# Shaping a minibinder against a DUF6188 family protein

Target, a DUF6188 family protein from Rhodococcus fascians: MTGPLRALISRSVTAVDVGCTLVLRTSGGYEILVESTLSASGSETDELEGSRYEHASNPLNFVGRVIEQARVSDDGALRLMFNDGTTLVAPADPDYEAWTISGPGGAMVVSMPGGGLAIWD

Starting binder, 93 residues: SITEEQLNAVKKSGDKRLDDFAEKPENKELVKEFRKVHDKIAKAKTDAELEAARKEIEAIGTDPKFAGLKDAPLLKTHSKLLFALFKKSLLNN

Co-folded model of the target and the binder:
């Protein structure tokens, strides 16, 4: 488990931005960017791009959840498990970068095409 | 740390993304502008050259000519990632 993944454990989600990509911001100044969901369905996500939900019933509203597990599977998928039992899974992409974790001090993990990782911690 | 091989892979994936998005005729000018910037990022030898490329990313992202192109925000996001990785490599030498 890399340093940036370990650092996410016990952090709470403080903001979610849903646009062309999914961005989660956490306590401690981390940012989780997910591109693979939009890349895998890219041209077909147009109906959802401008949709923002203000209420907690929004299925992408992670604000307030605490990350209890953060791991990368053998195939390169990022898996986050939250304190309410829900999960976020961002698969690797064979052609493009799929997800990125960024943090203070230049900490970064990038899911490279094919599922390998580029890591700065 | 990022390796030269990983930097080459990110540049290559960026070029593939640009090629794929240019298959839509409405994206051809947008892709042309981002390709120029991606090439500048990969060739940059100084922080000033990288900063100039970063400013070009922002200029493309706010250009009214590209307003309403649904793919522009995604290409901007990827270009910022490319910039960030090459900047980390330059600072670490």
């Amino acid at each position: 488990m890399t340093g940036p993944l370990r650092a996410l454990i016990s952090r709470s989600v403080t903001a979610v931005d849903v646009g062309c990509t999914l961005v989660l911001r956490t306590s401690g100044g981390y940012e989780i960017l997910v591109e693979s969901t939009l890349s895998a369905s890219g041209s077909e996500t147009d109906e959802l791009e401008g949709s923002r939900y203000e209420h907690a019933s929004n299925p992408l509203n992670f604000v307030g959840r605490v990350i209890e597990q953060a791991r990368v599977s053998d195939d390169g998928a990022l898996r986050l498990m939250f304190n309410d039992g829900t999960t976020l899974v961002a698969p690797a992409d064979p052609d493009y970068e799929a997800w990125t974790i960024s943090g203070p001090g230049g900490a970064m993990v990038v899911s490279m095409p094919g599922g390998g990782l580029a890591i700065w911690d | 740390s990022i390796t030269e091989e990983q930097l080459n892979a990110v540049k290559k994936s960026g070029d593939k993304r640009l090629d794929d998005f240019a298959e839509k005729p409405e994206n051809k000018e947008l892709v042309k502008e981002f390709r120029k910037v991606h090439d500048k990022i990969a060739k940059a030898k100084t922080d000033a050259e990288l900063e100039a490329a970063r400013k070009e990313i922002e200029a493309i992202g706010t250009d009214p000519k590209f307003a309403g192109l649904k793919d522009a925000p995604l290409l901007k996001t990827h270009s910022k990632l490319l910039f960030a990785l090459f900047k980390k490599s330059l600072l670490n030498n």

The site combines target strands, which present L33, M108, V110, M112 and W120, with loops carrying C20, Y96 and the acidic E35, D95 and E97. The binder meets it with its N-terminal loop, helix 1 and helix 4. All structures and binding outcomes here come from computation, not from experiment.

## Helix 4 and the N-terminus

The first candidate combines I2M, K70Y and L81T. Binder I2 packs on target W120, L81 lies against target E97 and V110, and K70 has no stable contact. With these replacements, predicted binding declines. The pose shifts, M2 leaves the target and T81 keeps only V110. Lost nonpolar packing is a plausible cause, though no single replacement can be blamed.

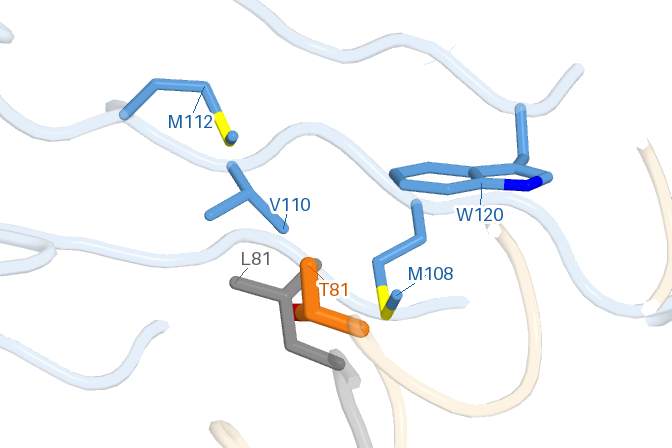
L81T near target M108, V110, M112 and W120, with the old binder laid onto the new pose; old side chains are gray, new ones orange and target residues blue. Throughout, dashed lines are the polar contacts of just the one model drawn; the discussion ignores those that don't recur across predictions.

Next come P73K and L85H, at binder positions that touch target C20 and W120, respectively. The modelled interaction suffers greatly, and no reliable pose emerges. Polar histidine may suit the tryptophan's surroundings less well than leucine, or removing proline may disturb the start of helix 4.

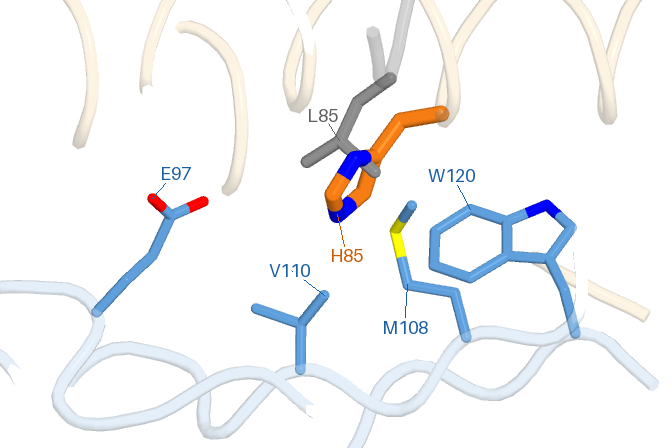
L85H with target E97, M108, V110 and W120.

D19N alters a helix 1 residue with no stable contact, while its partner A84T alters one that only grazes target M108. Introducing the pair increases predicted affinity, and this candidate becomes the running best. Binder T84 now packs on M108, and I2 also reaches target M112. The larger threonine may fill a gap, although N19 could contribute by removing a negative charge.

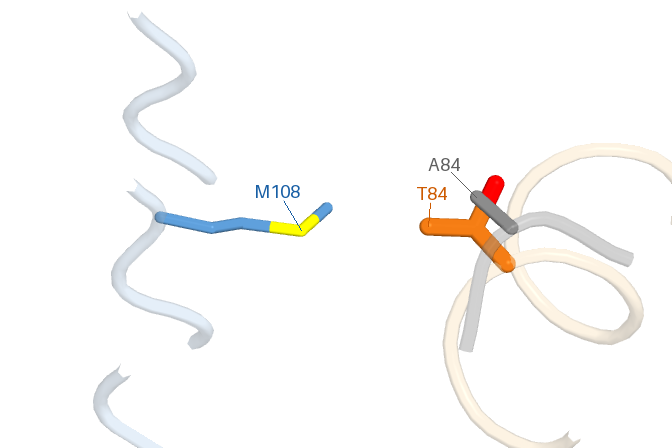
A84T beside target M108.

The following candidate carries I2E, S13N and L74M. Binder I2 rests on target M112, A118 and W120; S13 touches target Y96 and hydrogen bonds to E97; L74 meets target C20. Swap these in and the binder is expected to be much weaker. N13 keeps the E97 bond and M74 keeps C20, but E2 disengages. The pose shifts, breaking hydrogen bonds from binder S1 and Q6 to the target backbone. A carboxylate probably fits poorly on the nonpolar patch that isoleucine covers.

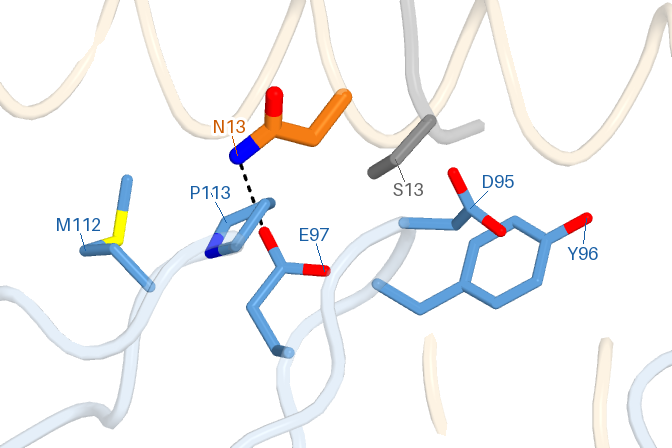
S13N with target D95, Y96, E97, M112 and P113.

Q6K, L74M and L85A arrive together. Binder Q6 packs on target M112 and hydrogen bonds to the L117 backbone, L74 touches target C20, and L85 covers target V110 and W120. Computed binding declines. In a shifted pose, K6 bonds to the target I119 backbone, displacing binder S1 as its partner, while A85 exchanges V110 for M108 and M74 adds target T21. The new contacts apparently do not compensate for those lost.

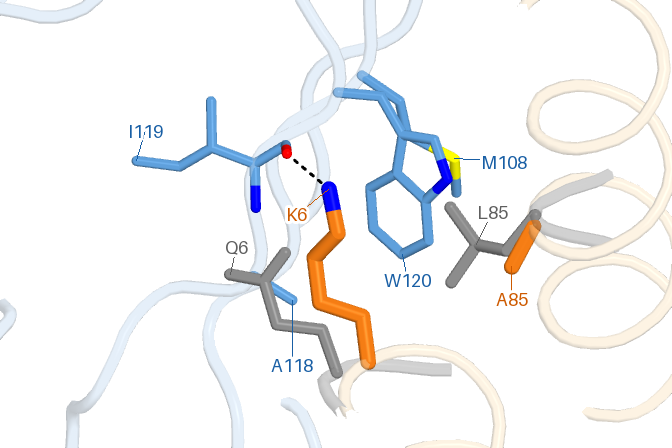
Q6K and L85A near target M108, A118, I119 and W120, with the old binder laid onto the new pose.

S1I and K88M address both sides of the strand region. Binder S1 pairs its backbone with that of target I119, while K88 hydrogen bonds to the target G106 backbone and lies along M108 and W120. The predicted interaction suffers. I1 preserves the pairing, which needs no particular side chain, but M88 retains only W120. The likelier cause is the loss of lysine, which offers both a nonpolar stem and a hydrogen-bonding tip.

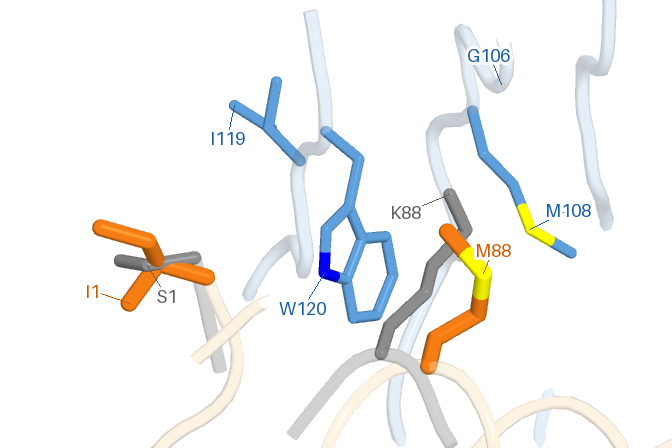
K88M and S1I with target G106, M108, I119 and W120.

## Helix 1 and the periphery

T62S changes a helix 3 residue with no lasting target contact. Introducing it leaves predicted affinity essentially unchanged, and it is not retained. Serine makes no contact either, so the missing methyl group seems unimportant.

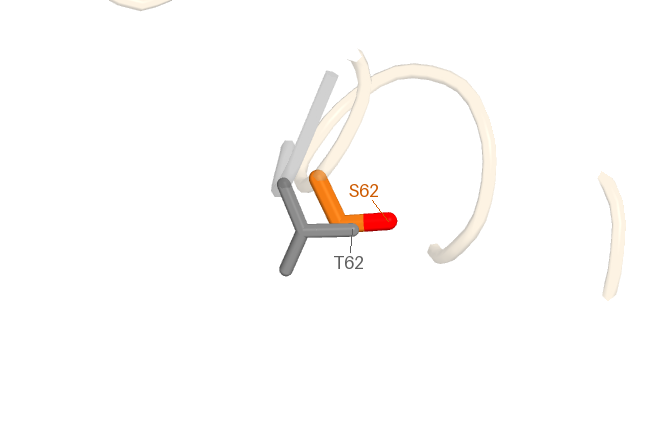
T62S, with no target residue close enough to draw.

D15K reverses a charge in helix 1, also at a position without a stable contact. Swap it in and the binder is predicted to be stronger, making this the running best. K15 gains no contact, and binder V10 loses one with target E97, so contacts do not explain the gain. Longer-range attraction to the acidic target loops is a reasonable inference.

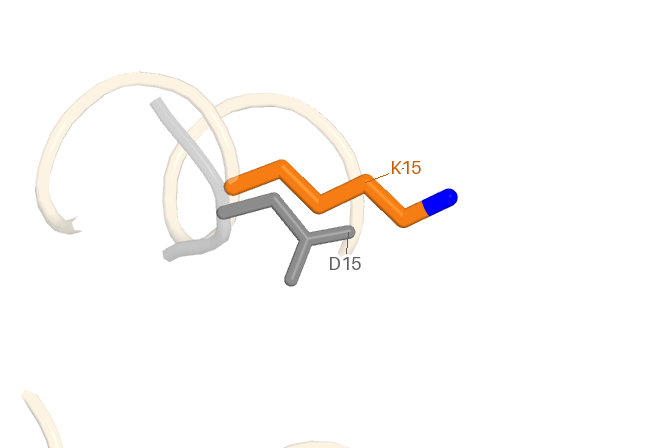
D15K, with no target residue close enough to draw.

E4P and G14A replace two more helix 1 residues that do not engage the target. Modelled binding holds steady, and the running best stands. Neither new residue reaches the target, and any effects on the helix are small or cancel.

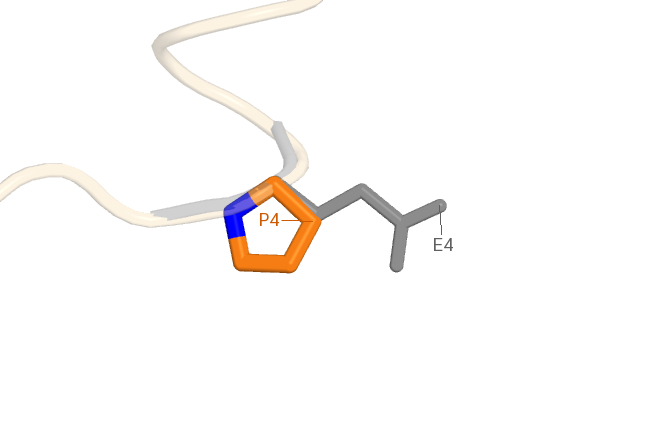
E4P, with no target residue close enough to draw.

A9T, K16Q and R17E act on the contacting face. Binder A9 touches target P113, K16 packs on target D95 and Y96, and R17 lies against Y96 while forming salt bridges with target E35 and E97. The predicted interaction suffers severely, leaving no dependable pose. Removing two positive charges and placing a negative one opposite the acidic cluster probably replaces attraction with repulsion.

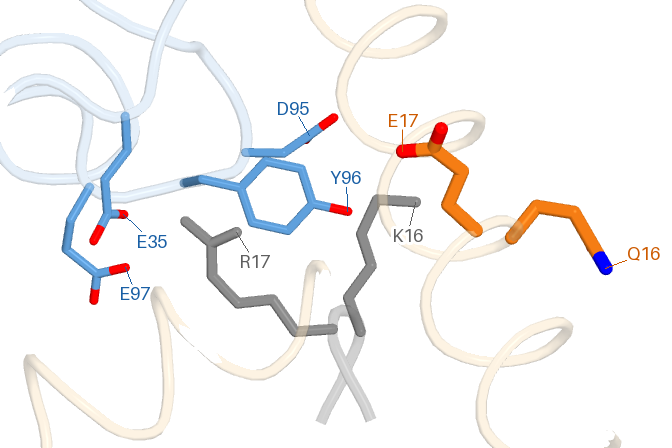
R17E and K16Q near target E35, D95, Y96 and E97, with the variant laid onto the earlier design's pose.

F83Y adds a hydroxyl to a helix 4 residue with no persistent target contact. Predicted affinity stays about the same, and the replacement is set aside. Y83 finds no partner, and binder A9 slips from target P113 at no evident cost.

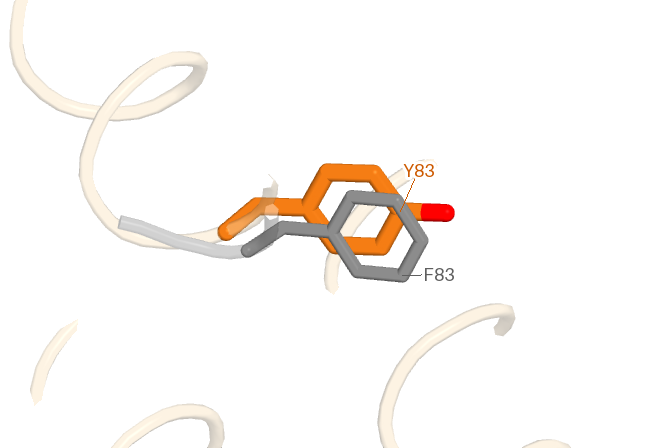
F83Y, with no target residue close enough to draw.

## The target's strand edge

Q6E alone alters the binder glutamine that packs on target M112 and bonds to the L117 backbone. The result is a weaker binder in the prediction. E6 keeps the packing but loses the hydrogen bond, and binder I2 loses target A118. Glutamine's amide can donate to a backbone carbonyl, whereas a carboxylate cannot, which probably explains the decline.

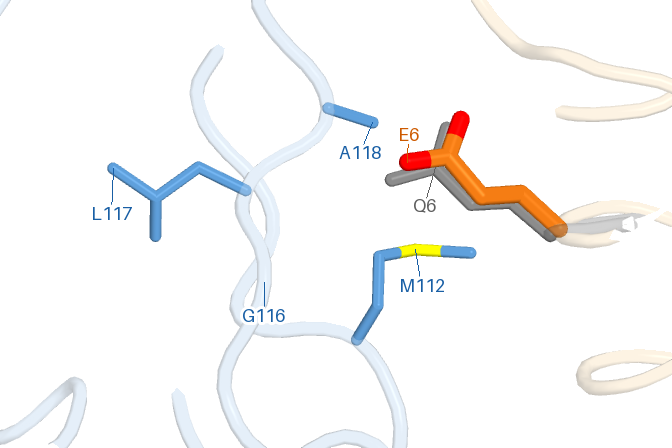
Q6E with target M112, G116, L117 and A118.

I2Y replaces the binder isoleucine seated on target M112, A118 and W120. Computed binding declines sharply. Y2 holds no stable contact, and binder Q6, A9 and S13 lose packing on target M112, P113 and Y96, respectively. Since methionine and glutamate also disengage here, the patch seems to favor isoleucine's compact, branched shape as well as its nonpolar character.

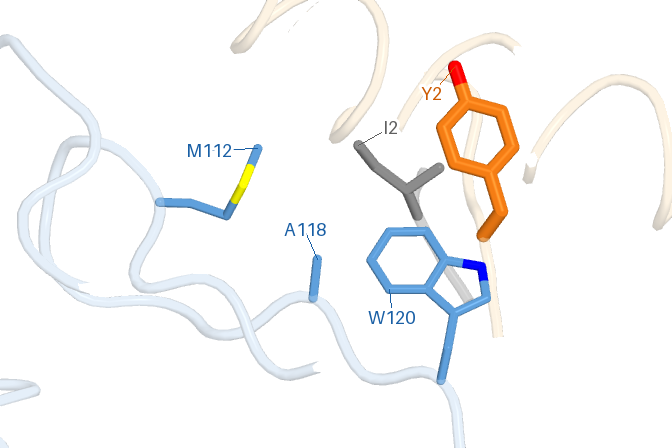
I2Y with target M112, A118 and W120.

## The target's loops

D20E, F21A and L82I form the next candidate. Binder D20 hydrogen bonds to target Y96, while F21 and L82 make no stable target contact. The modelled interaction benefits, and all three enter the running best. E20 keeps the Y96 bond, and binder K16 gains a salt bridge with target D95. Binder H78 moves its hydrogen bond from target E35 to E97 and packs on Y96. Repacking within the binder may seat its helices better, but the individual contributions are unresolved.

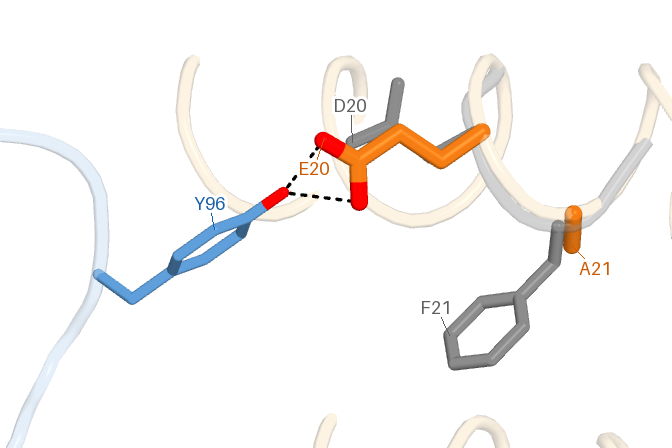
D20E and F21A with target Y96.

A9M enlarges the binder residue touching target P113, while L74A shrinks the one touching target C20. Predicted affinity is about unchanged, so neither is kept. Both contacts persist, suggesting that these positions tolerate different sizes, unless the two effects offset each other.

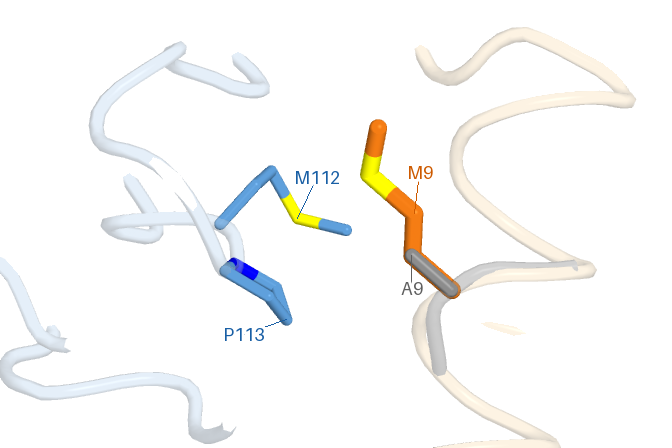
A9M with target M112 and P113.

R17Y replaces the binder arginine that forms a salt bridge with target E35 and packs on Y96. Swap it in and the binder is expected to be far weaker. Y17 still hydrogen bonds to E35 and touches Y96, though binder H78 loses its Y96 packing. Together with the R17E candidate, this suggests that positive charge matters here and a neutral hydrogen bond is insufficient.

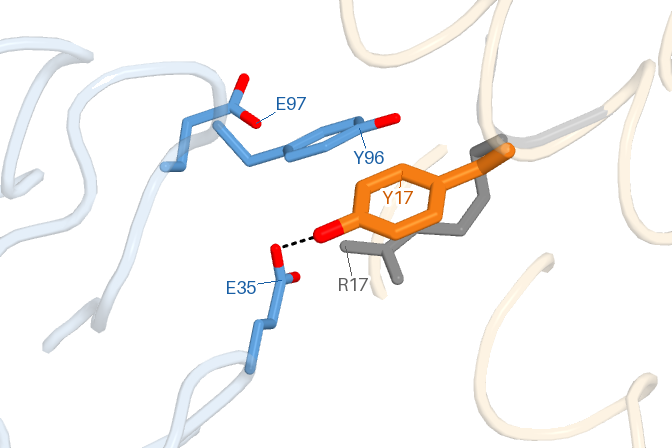
R17Y near target E35, Y96 and E97, with the old binder laid onto the new pose.

## What the target favors

The best design carries D15K, D19N, D20E, F21A, L82I and A84T, and is predicted to bind far better than the start.

Final binder: SITEEQLNAVKKSGKKRLNEAAEKPENKELVKEFRKVHDKIAKAKTDAELEAARKEIEAIGTDPKFAGLKDAPLLKTHSKLIFTLFKKSLLNN

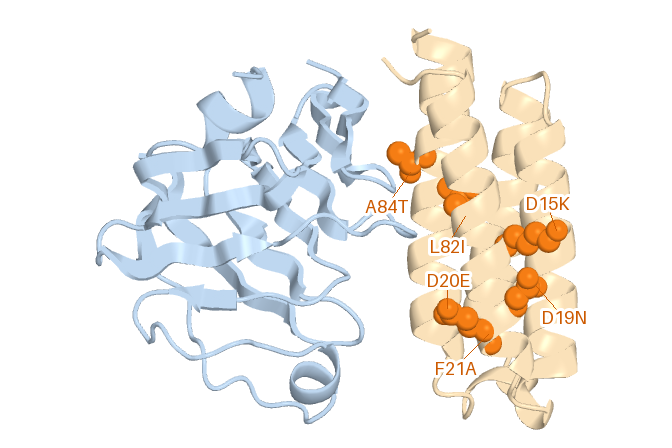
The final complex, with the target pale blue, the binder pale orange and side chains that differ from the start as orange spheres.

At the target's strand edge, the predictions favor backbone pairing from binder position 1 to target I119, isoleucine at 2 against target A118 and W120, and glutamine at 6 bonding to the target L117 backbone. Tyrosine at 2 and glutamate at 6 each lower predicted binding on their own.

At the acidic loops, they favor arginine at binder position 17 opposite target E35, and lysine over aspartate at nearby 15. The best model also pairs binder K16 with target D95, S13 and H78 with target E97, and E20 with target Y96. Removing positive charge from this face is best avoided.

Along helix 4, the predictions favor binder L81, T84, L85 and K88 covering target E97, M108, V110 and W120, with K88 also bonding to the target G106 backbone. This evidence comes from combined replacements, but it argues against shrinking either leucine or giving up the lysine's polar tip.